Scientist: The target is an SsgA family sporulation/cell division regulator from Streptomyces.

Target sequence: MEFRFDRDDPLVASVTFQPEGGPPVTWWIGRDLLHDGLLAPTGIGDVRVWSTISKDRPVLRLRLERCGMRVLFELDLHRVEDWLFETYDLVPPGEELTGLDWDELVANPLEDH

Starting minibinder: NNSTTVRLPVKVTLYVDGEMTPTVKTIVVLLFPFNLQDGVTEEDIEAFIDELRGYYSDEDVDEAARIFKEAMAQ

Predicted structure:
Amino acid sequence: MEFRFDRDDPLVASVTFQPEGGPPVTWWIGRDLLHDGLLAPTGIGDVRVWSTISKDRPVLRLRLERCGMRVLFELDLHRVEDWLFETYDLVPPGEELTGLDWDELVANPLEDH
Amino acid sequence: NNSTTVRLPVKVTLYVDGEMTPTVKTIVVLLFPFNLQDGVTEEDIEAFIDELRGYYSDEDVDEAARIFKEAMAQ
């Protein structure tokens, strides 16, 4: 599974999984959600993130659940943690919105016609 | 640098009612994030389902698409 963070989209991590012999699929998970899940079970909507011990090693679990269907991803916790801290070198926590042009957003409302 | 990337081994488990071949399970896992992302249209999903026919048999794609669409209707 590939985790990518871009400073141009600082609220989310893009997460890509690629089965052998099949195409990749990418989706976006809040960086805050991943960080909070390292510390305590957390989630928004159908996404849950937590840490636990599996076979004497710490793992991160990411569960996607909807309408009786559940996909569970399990990854090495320290590898995800190390990468998450690298993302904080690019955009520190709490500074995700510092570079936004709020005046331009207000002047161009999201009404498209 | 504008980005940072890591590639990690992952264990994937799918829990759903009924039995599926490993290939059908894989396709369902590939489709499932579309149900959770904002801004994804039905046209985007159908285009991806059609793309999967280049990787998997039509029988497996059709079964996985049926399972995915039943979950979306909930």
């Amino acid at each position: 599974m590939e985790f990518r963070f871009d400073r141009d989209d600082p609220l989310v991590a893009s997460v890509t999984f690629q089965p052998e012999g099949g195409p990749p699929v990418t989706w976006w998970i809040g960086r805050d959600l991943l960080h909070d899940g390292l510390l305590a079970p957390t989630g928004i909507g159908d996404v849950r993130v937590w840490s636990t011990i599996s076979k004497d090693r710490p793992v991160l679990r990411l569960r996607l659940e909807r309408c009786g269907m559940r996909v569970l991803f399990e990854l090495d916790l320290h590898r995800v943690e190390d990468w998450l801290f690298e993302t904080y070198d690019l955009v520190p926590p709490g500074e995700e919105l510092t570079g936004l042009d709020w005046d331009e957003l207000v002047a161009n409302p999201l009404e498209d016609h | 640098n504008n980005s940072t990337t890591v590639r990690l081994p992952v264990k994937v488990t799918l829990y759903v009612d009924g039995e599926m071949t490993p290939t059908v399970k894989t396709i369902v896992v590939l489709l499932f994030p579309f149900n959770l992302q904002d801004g994804v249209t039905e046209e985007d999903i159908e285009a991806f389902i059609d793309e999967l026919r280049g990787y998997y048999s039509d029988e497996d794609v059709d079964e996985a698409a049926r399972i995915f669409k039943e979950a979306m209707a909930q």

Every structure and binding outcome here is computed, and none is measured.

The first mutant swaps K11R and T13R in the binder's second strand, where the old residues make backbone hydrogen bonds to the target's E74 and L72, respectively. What's the verdict: tighter, looser or the same binding?

Colleague: Tighter, by prediction, so this becomes the parent sequence. Both backbone bonds remain, and R11 adds a salt bridge to the target's E74, despite lying near its positive K55. That bridge may help, but the swaps come together, so neither can take the credit.

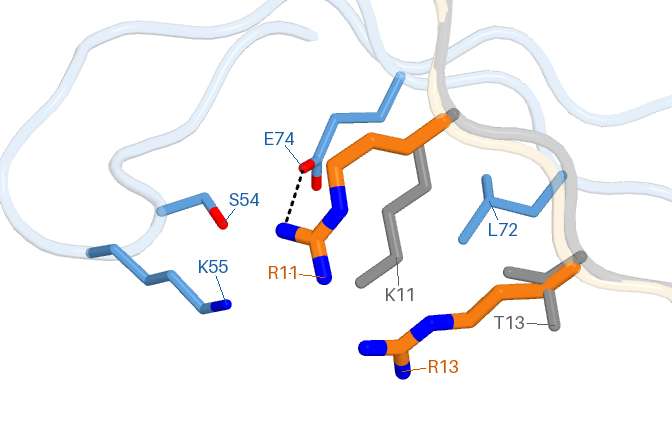
K11R and T13R near the target's K55, L72 and E74, with old side chains gray, new ones orange and target residues blue. The close-ups each come from a single predicted structure, whose polar contacts are dashed; some don't hold up in repeat predictions, and the text doesn't count them.

Scientist: V12, on the same strand, rests against the target's F17 and F73. If I introduce V12M, does binding go down?

Colleague: No, it's predicted to hold steady, and we keep valine. Methionine reaches the same rings, so either hydrophobic side chain seems adequate.

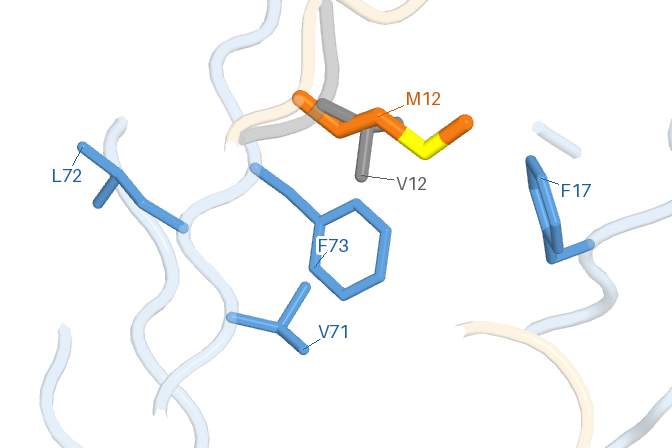
V12M beside the target's F17 and F73.

Scientist: Next are P9Y and R13K. The binder's loop residue P9 grazes the target's E74 and L75, while R13 pairs with its L72 backbone. Is it true that this mutant binds more poorly than the parent sequence?

Colleague: Yes, it's predicted to be far worse, with no reliable placement on the target to read contacts from. Proline may hold the loop between the strands in shape, but I can't separate its loss from the lysine swap.

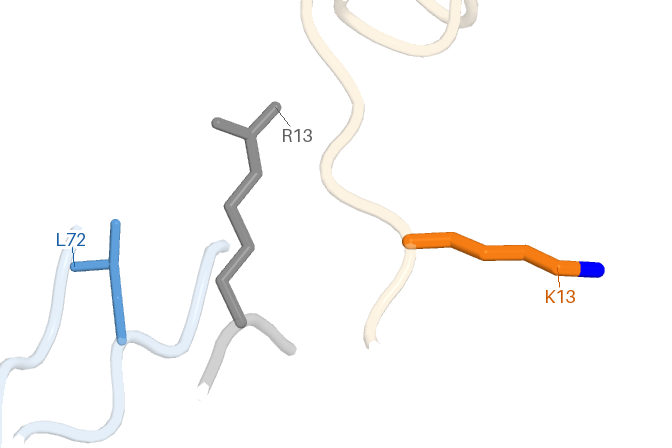
R13K by the target's L72, with the mutant overlaid on the earlier design's pose.

Scientist: F32, in the binder's first helix, nestles among the target's L64, E65, R66, M69 and V71. Is F32Y an upgrade?

Colleague: No, a predicted downgrade, so F32 stays. Tyrosine keeps most of that packing and hydrogen bonds to the target's backbone at R66 and M69. Perhaps those bonds don't repay the cost of stripping water from the hydroxyl and fitting it in.

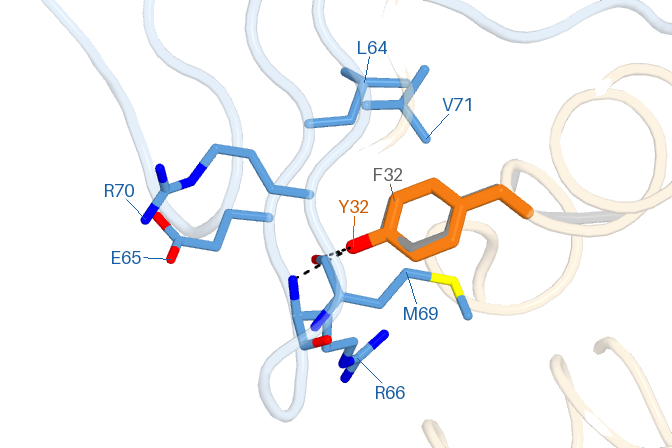
F32Y among the target's L64, R66, M69 and V71.

Scientist: T4, in the binder's first strand, makes backbone hydrogen bonds with the target's F5 and W83, also bonds to E86, and touches E86, T87 and L90. Does T4V make the binder less effective?

Colleague: No, it's about equally effective in the prediction, and we keep threonine. The similarly shaped valine retains the backbone bonds and packs against the target's W83, E86 and T87. The lost hydrogen bond to E86 appears dispensable.

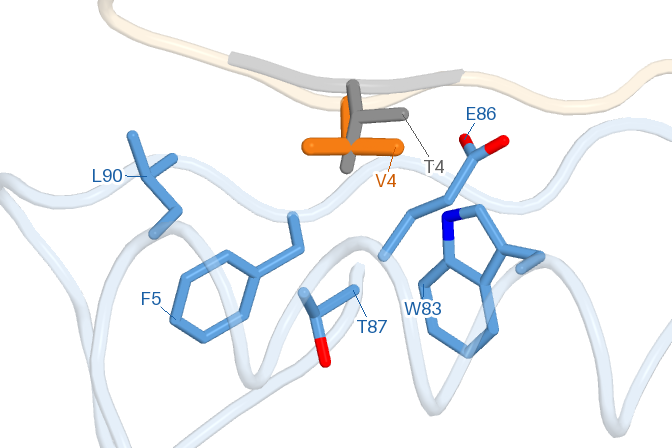
T4V with the target's F5, W83, E86 and T87.

Scientist: Its neighbor S3 hydrogen bonds to the target's R4 and touches D6. Your verdict on S3R: tighter, looser or the same?

Colleague: Tighter in the model, and it joins the parent sequence. Arginine still touches the target's D6, but loses the hydrogen bond and puts like charge near R4, so the local contacts don't explain the gain. Elsewhere, the binder's L14 and V28 pick up the target's M69, which might contribute.

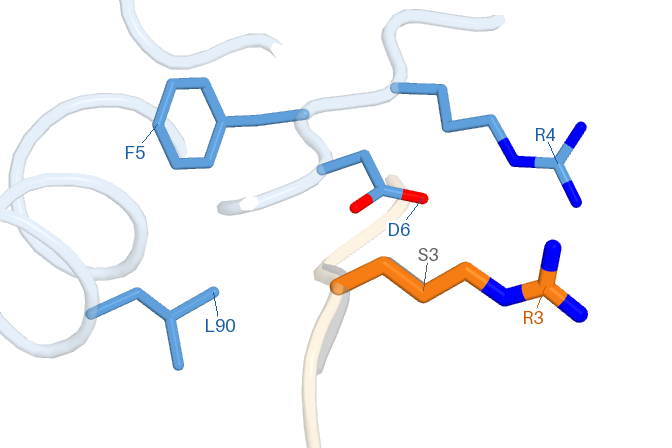
S3R near the target's R4 and D6.

Scientist: A71, in the binder's third helix, lies against the target's G68 and M69 and makes a backbone hydrogen bond to G68. Does binding go down with A71P?

Colleague: Yes, predicted binding drops, so alanine stays. Proline makes no lasting contact, and the binder's L14 and V28 lose the target's M69. Proline lacks a backbone NH and strains helices, which probably unsettles this part of the interface.

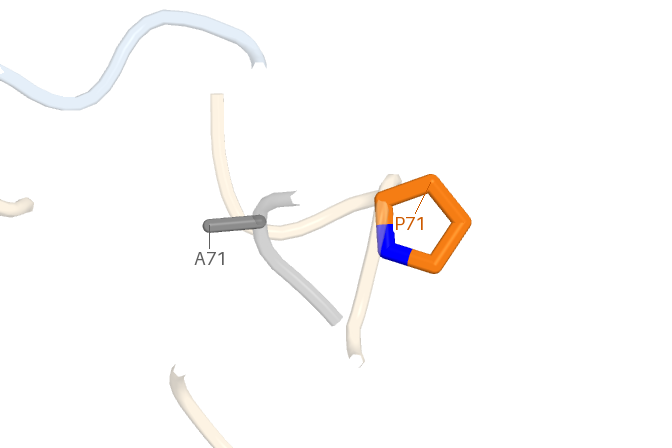
A71P, with the old binder overlaid on the new pose and no target residue near enough to draw.

Scientist: Now Y15R with P33W. The binder's Y15, in the second strand, pairs with the target's R70 backbone and packs against that residue. P33, in the first helix, touches the target's V25, W27 and L64. Would I be right to expect poorer binding?

Colleague: Yes, the prediction is far poorer. R15 keeps the backbone bond but trades the packing for like charge beside the target's R70. W33 extends to the target's M1, V15, F17 and F73, and hydrogen bonds to its backbone at V15 and V25. Repulsion, an oversized ring or both could outweigh those additions.

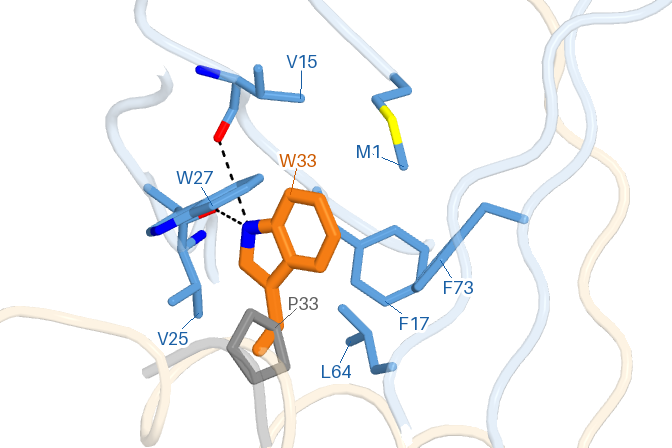
P33W amid the target's V15, F17, V25, W27 and F73.

Scientist: Back in the parent sequence, P33 still touches the target's V25, W27 and L64. Is P33L alone an upgrade?

Colleague: Yes, a predicted upgrade, and we carry it forward. Leucine gives up the target's L64 but reaches F17 and F73 while holding V25 and W27. It likely fills this hydrophobic patch better than proline without tryptophan's bulk, and it may suit the helix better too.

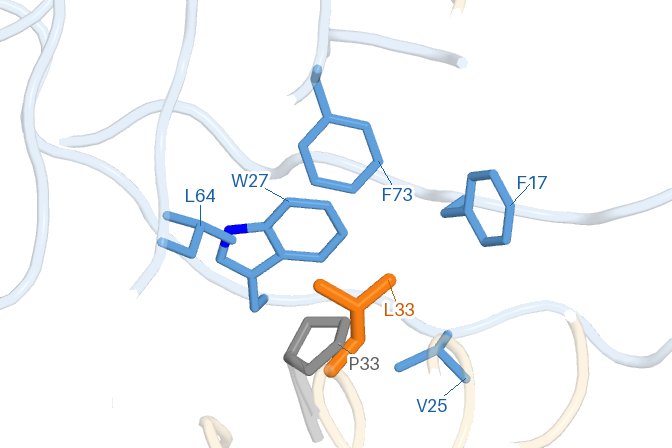
P33L with the target's F17, V25, W27 and F73.

Scientist: L8, in the binder's first strand, pairs with the target's M1 backbone and leans on L75 and R79. Does L8V leave the binder less effective?

Colleague: No, the modelled binding is similar, and leucine stays. Valine keeps those contacts and also touches the target's F3, D76 and V80. A smaller hydrophobic residue seems to fit, though the added contacts bring no clear benefit.

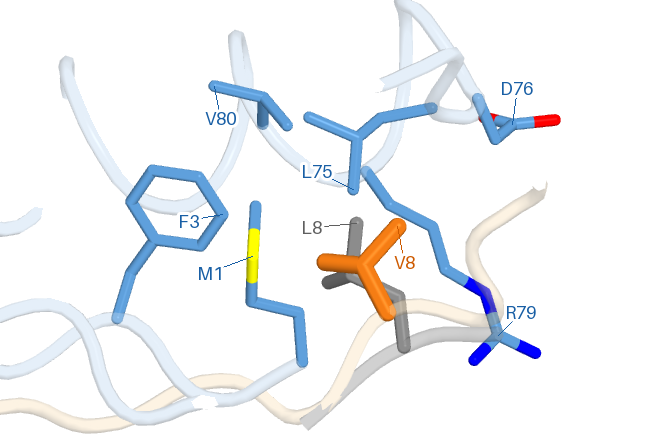
L8V near the target's M1, F3, L75 and R79.

Scientist: Y56, in a binder loop, only brushes the target's P19, G22 and P23. Is Y56F tighter, looser or the same?

Colleague: About the same, as computed, so we keep tyrosine. Phenylalanine rests on the target's G22, and the hydroxyl probably contributes little at this edge.

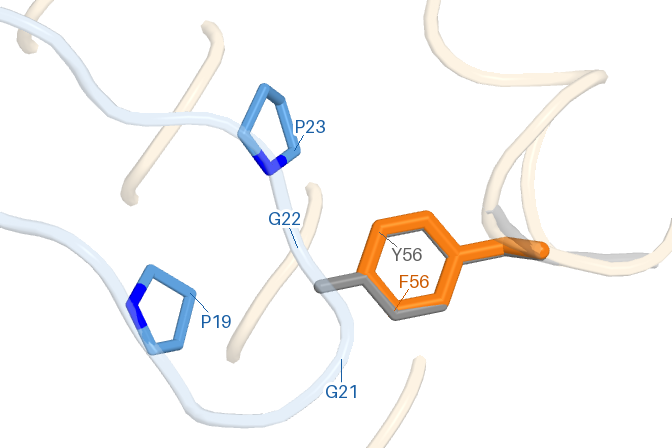
Y56F beside the target's P19, G22 and P23.

Scientist: The binder's L14, in the second strand, touches the target's M69, and F32 sits among its L64, E65, R66, M69 and V71. If I introduce L14N and F32A, does binding go down?

Colleague: Yes, predicted binding falls sharply. N14 has no steady contact, A32 keeps only the target's M69, and the binder's A71 loses its hold on G68. Removing so much hydrophobic surface plausibly loosens this whole region, though I can't divide the blame between the swaps.

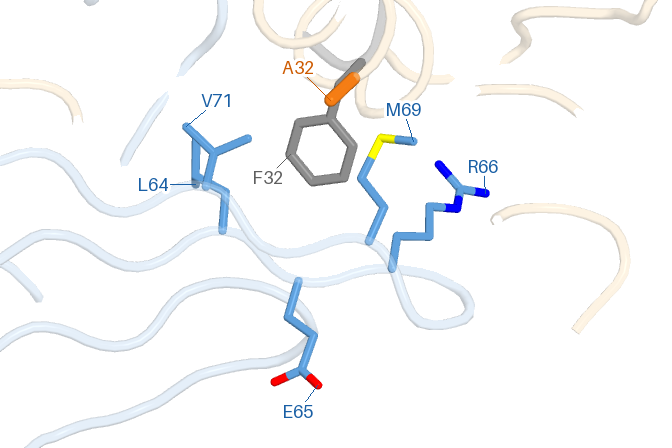
F32A with the target's L64, R66, M69 and V71.

Scientist: E51, in the binder's second helix, hardly reaches the target's P23. Is it true that E51S binds more poorly than the parent sequence?

Colleague: No, predicted binding is comparable, and E51 stays. Serine makes no persistent contact, but there seems to be little to lose here.

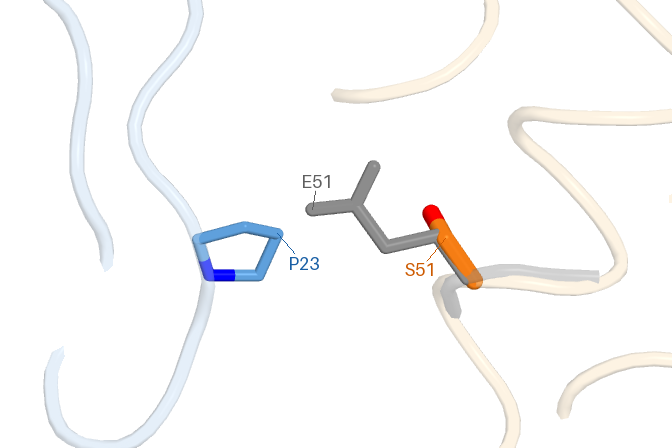
E51S near the target's P23.

Scientist: N2, at the binder's N-terminal end, touches the target's R7 and pairs with its backbone. Is N2F an upgrade?

Colleague: No, more of a sidegrade in the prediction, so we keep asparagine. Phenylalanine makes the same contacts, suggesting that the backbone matters more here than the side chain.

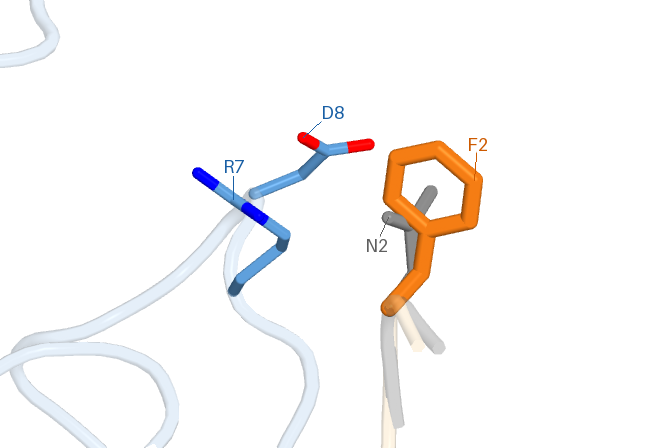
N2F by the target's R7 and D8.

Scientist: L36, in the binder's first helix, contacts the target's L64 and R66. Does L36M make it less effective?

Colleague: No, it's predicted to be about as effective, and leucine stays. Methionine keeps the target's R66 and loses L64, so that second contact may matter little.

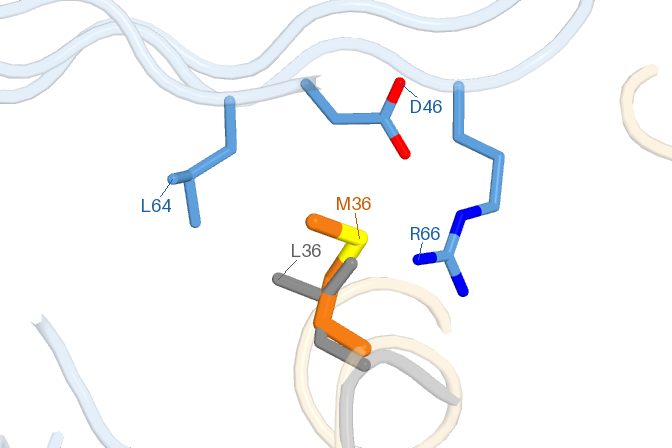
L36M near the target's L64 and R66.

Scientist: Consider L8W with Y15E. The binder's L8 pairs with the target's M1 backbone and touches L75 and R79, while Y15 pairs with and packs against the target's R70. Tighter, looser or the same?

Colleague: Much looser, by prediction. Both backbone bonds survive, W8 adds the target's F3 and V80, and E15 forms a salt bridge with R70. Yet the binder's V6 loses the target's F3, and its A71 loses G68. Tryptophan may crowd the strand, or the tyrosine ring may be missed, since both mutants lacking it fare badly. Neither cause is isolated.

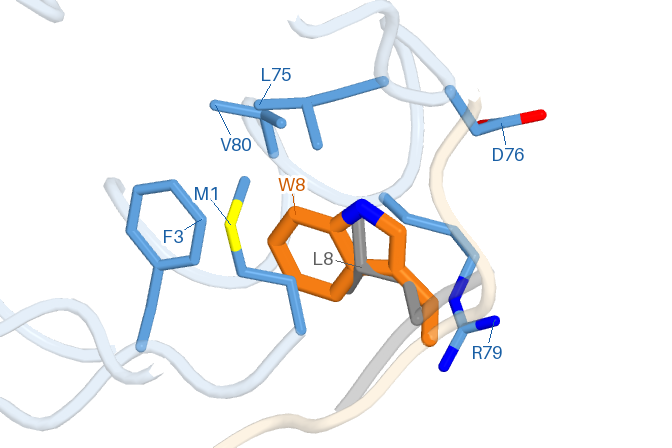
L8W among the target's M1, F3, L75, R79 and V80.

Scientist: The binder's R7, in the first strand, forms a salt bridge with the target's E2 and a backbone hydrogen bond with R79. Does binding go down with R7K?

Colleague: No, it holds steady in the model, and we keep arginine. Lysine only skims the target's M1, E2 and R79, so the salt bridge appears to add little, perhaps because water competes for the charges.

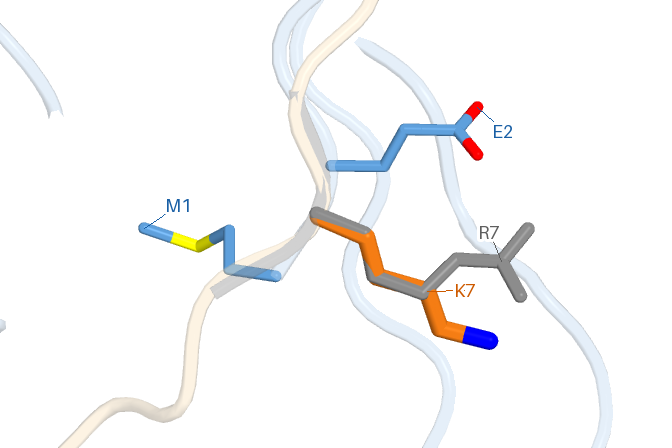
R7K beside the target's M1 and E2.

Scientist: Which design comes out best overall?

Colleague: The one carrying S3R, K11R, T13R and P33L, which is predicted to bind far better than the start, with a confidently modelled interface.

Final sequence: NNRTTVRLPVRVRLYVDGEMTPTVKTIVVLLFLFNLQDGVTEEDIEAFIDELRGYYSDEDVDEAARIFKEAMAQ

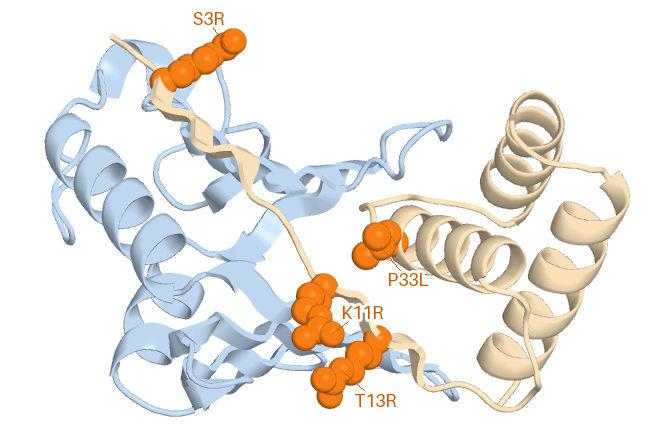
The final complex, with the target pale blue, the binder pale orange and side chains that differ from the start as orange spheres.

Scientist: So what does this target want from a binder?

Colleague: The predictions favor backbone pairing along two stretches: binder positions 2, 4, 6 and 8 with the target's M1 to R7, and 11, 13 and 15 with its R70 to E74. Side chains there have some freedom, with valine tolerated at 4 and 8 and methionine at 12. Arginine is favored at 3 and, as a pair, at 11 and 13, though the reasons are uncertain and R11's salt bridge is absent from the final model.

They also favor well-fitted hydrophobic side chains: leucine at binder position 33 against the target's F17, V25, W27 and F73, and phenylalanine at 32 against L64, M69 and V71. The binder's L14 and A71 help surround the target's M69, while its positions 51 and 56 look peripheral.

They argue against tyrosine at binder position 32 and proline at 71. On the weaker evidence of paired swaps, I'd also avoid tryptophan at 8 or 33, a charge at 15, replacing P9, or stripping the hydrophobic side chains from 14 and 32. Extra contacts alone don't reliably improve predicted binding.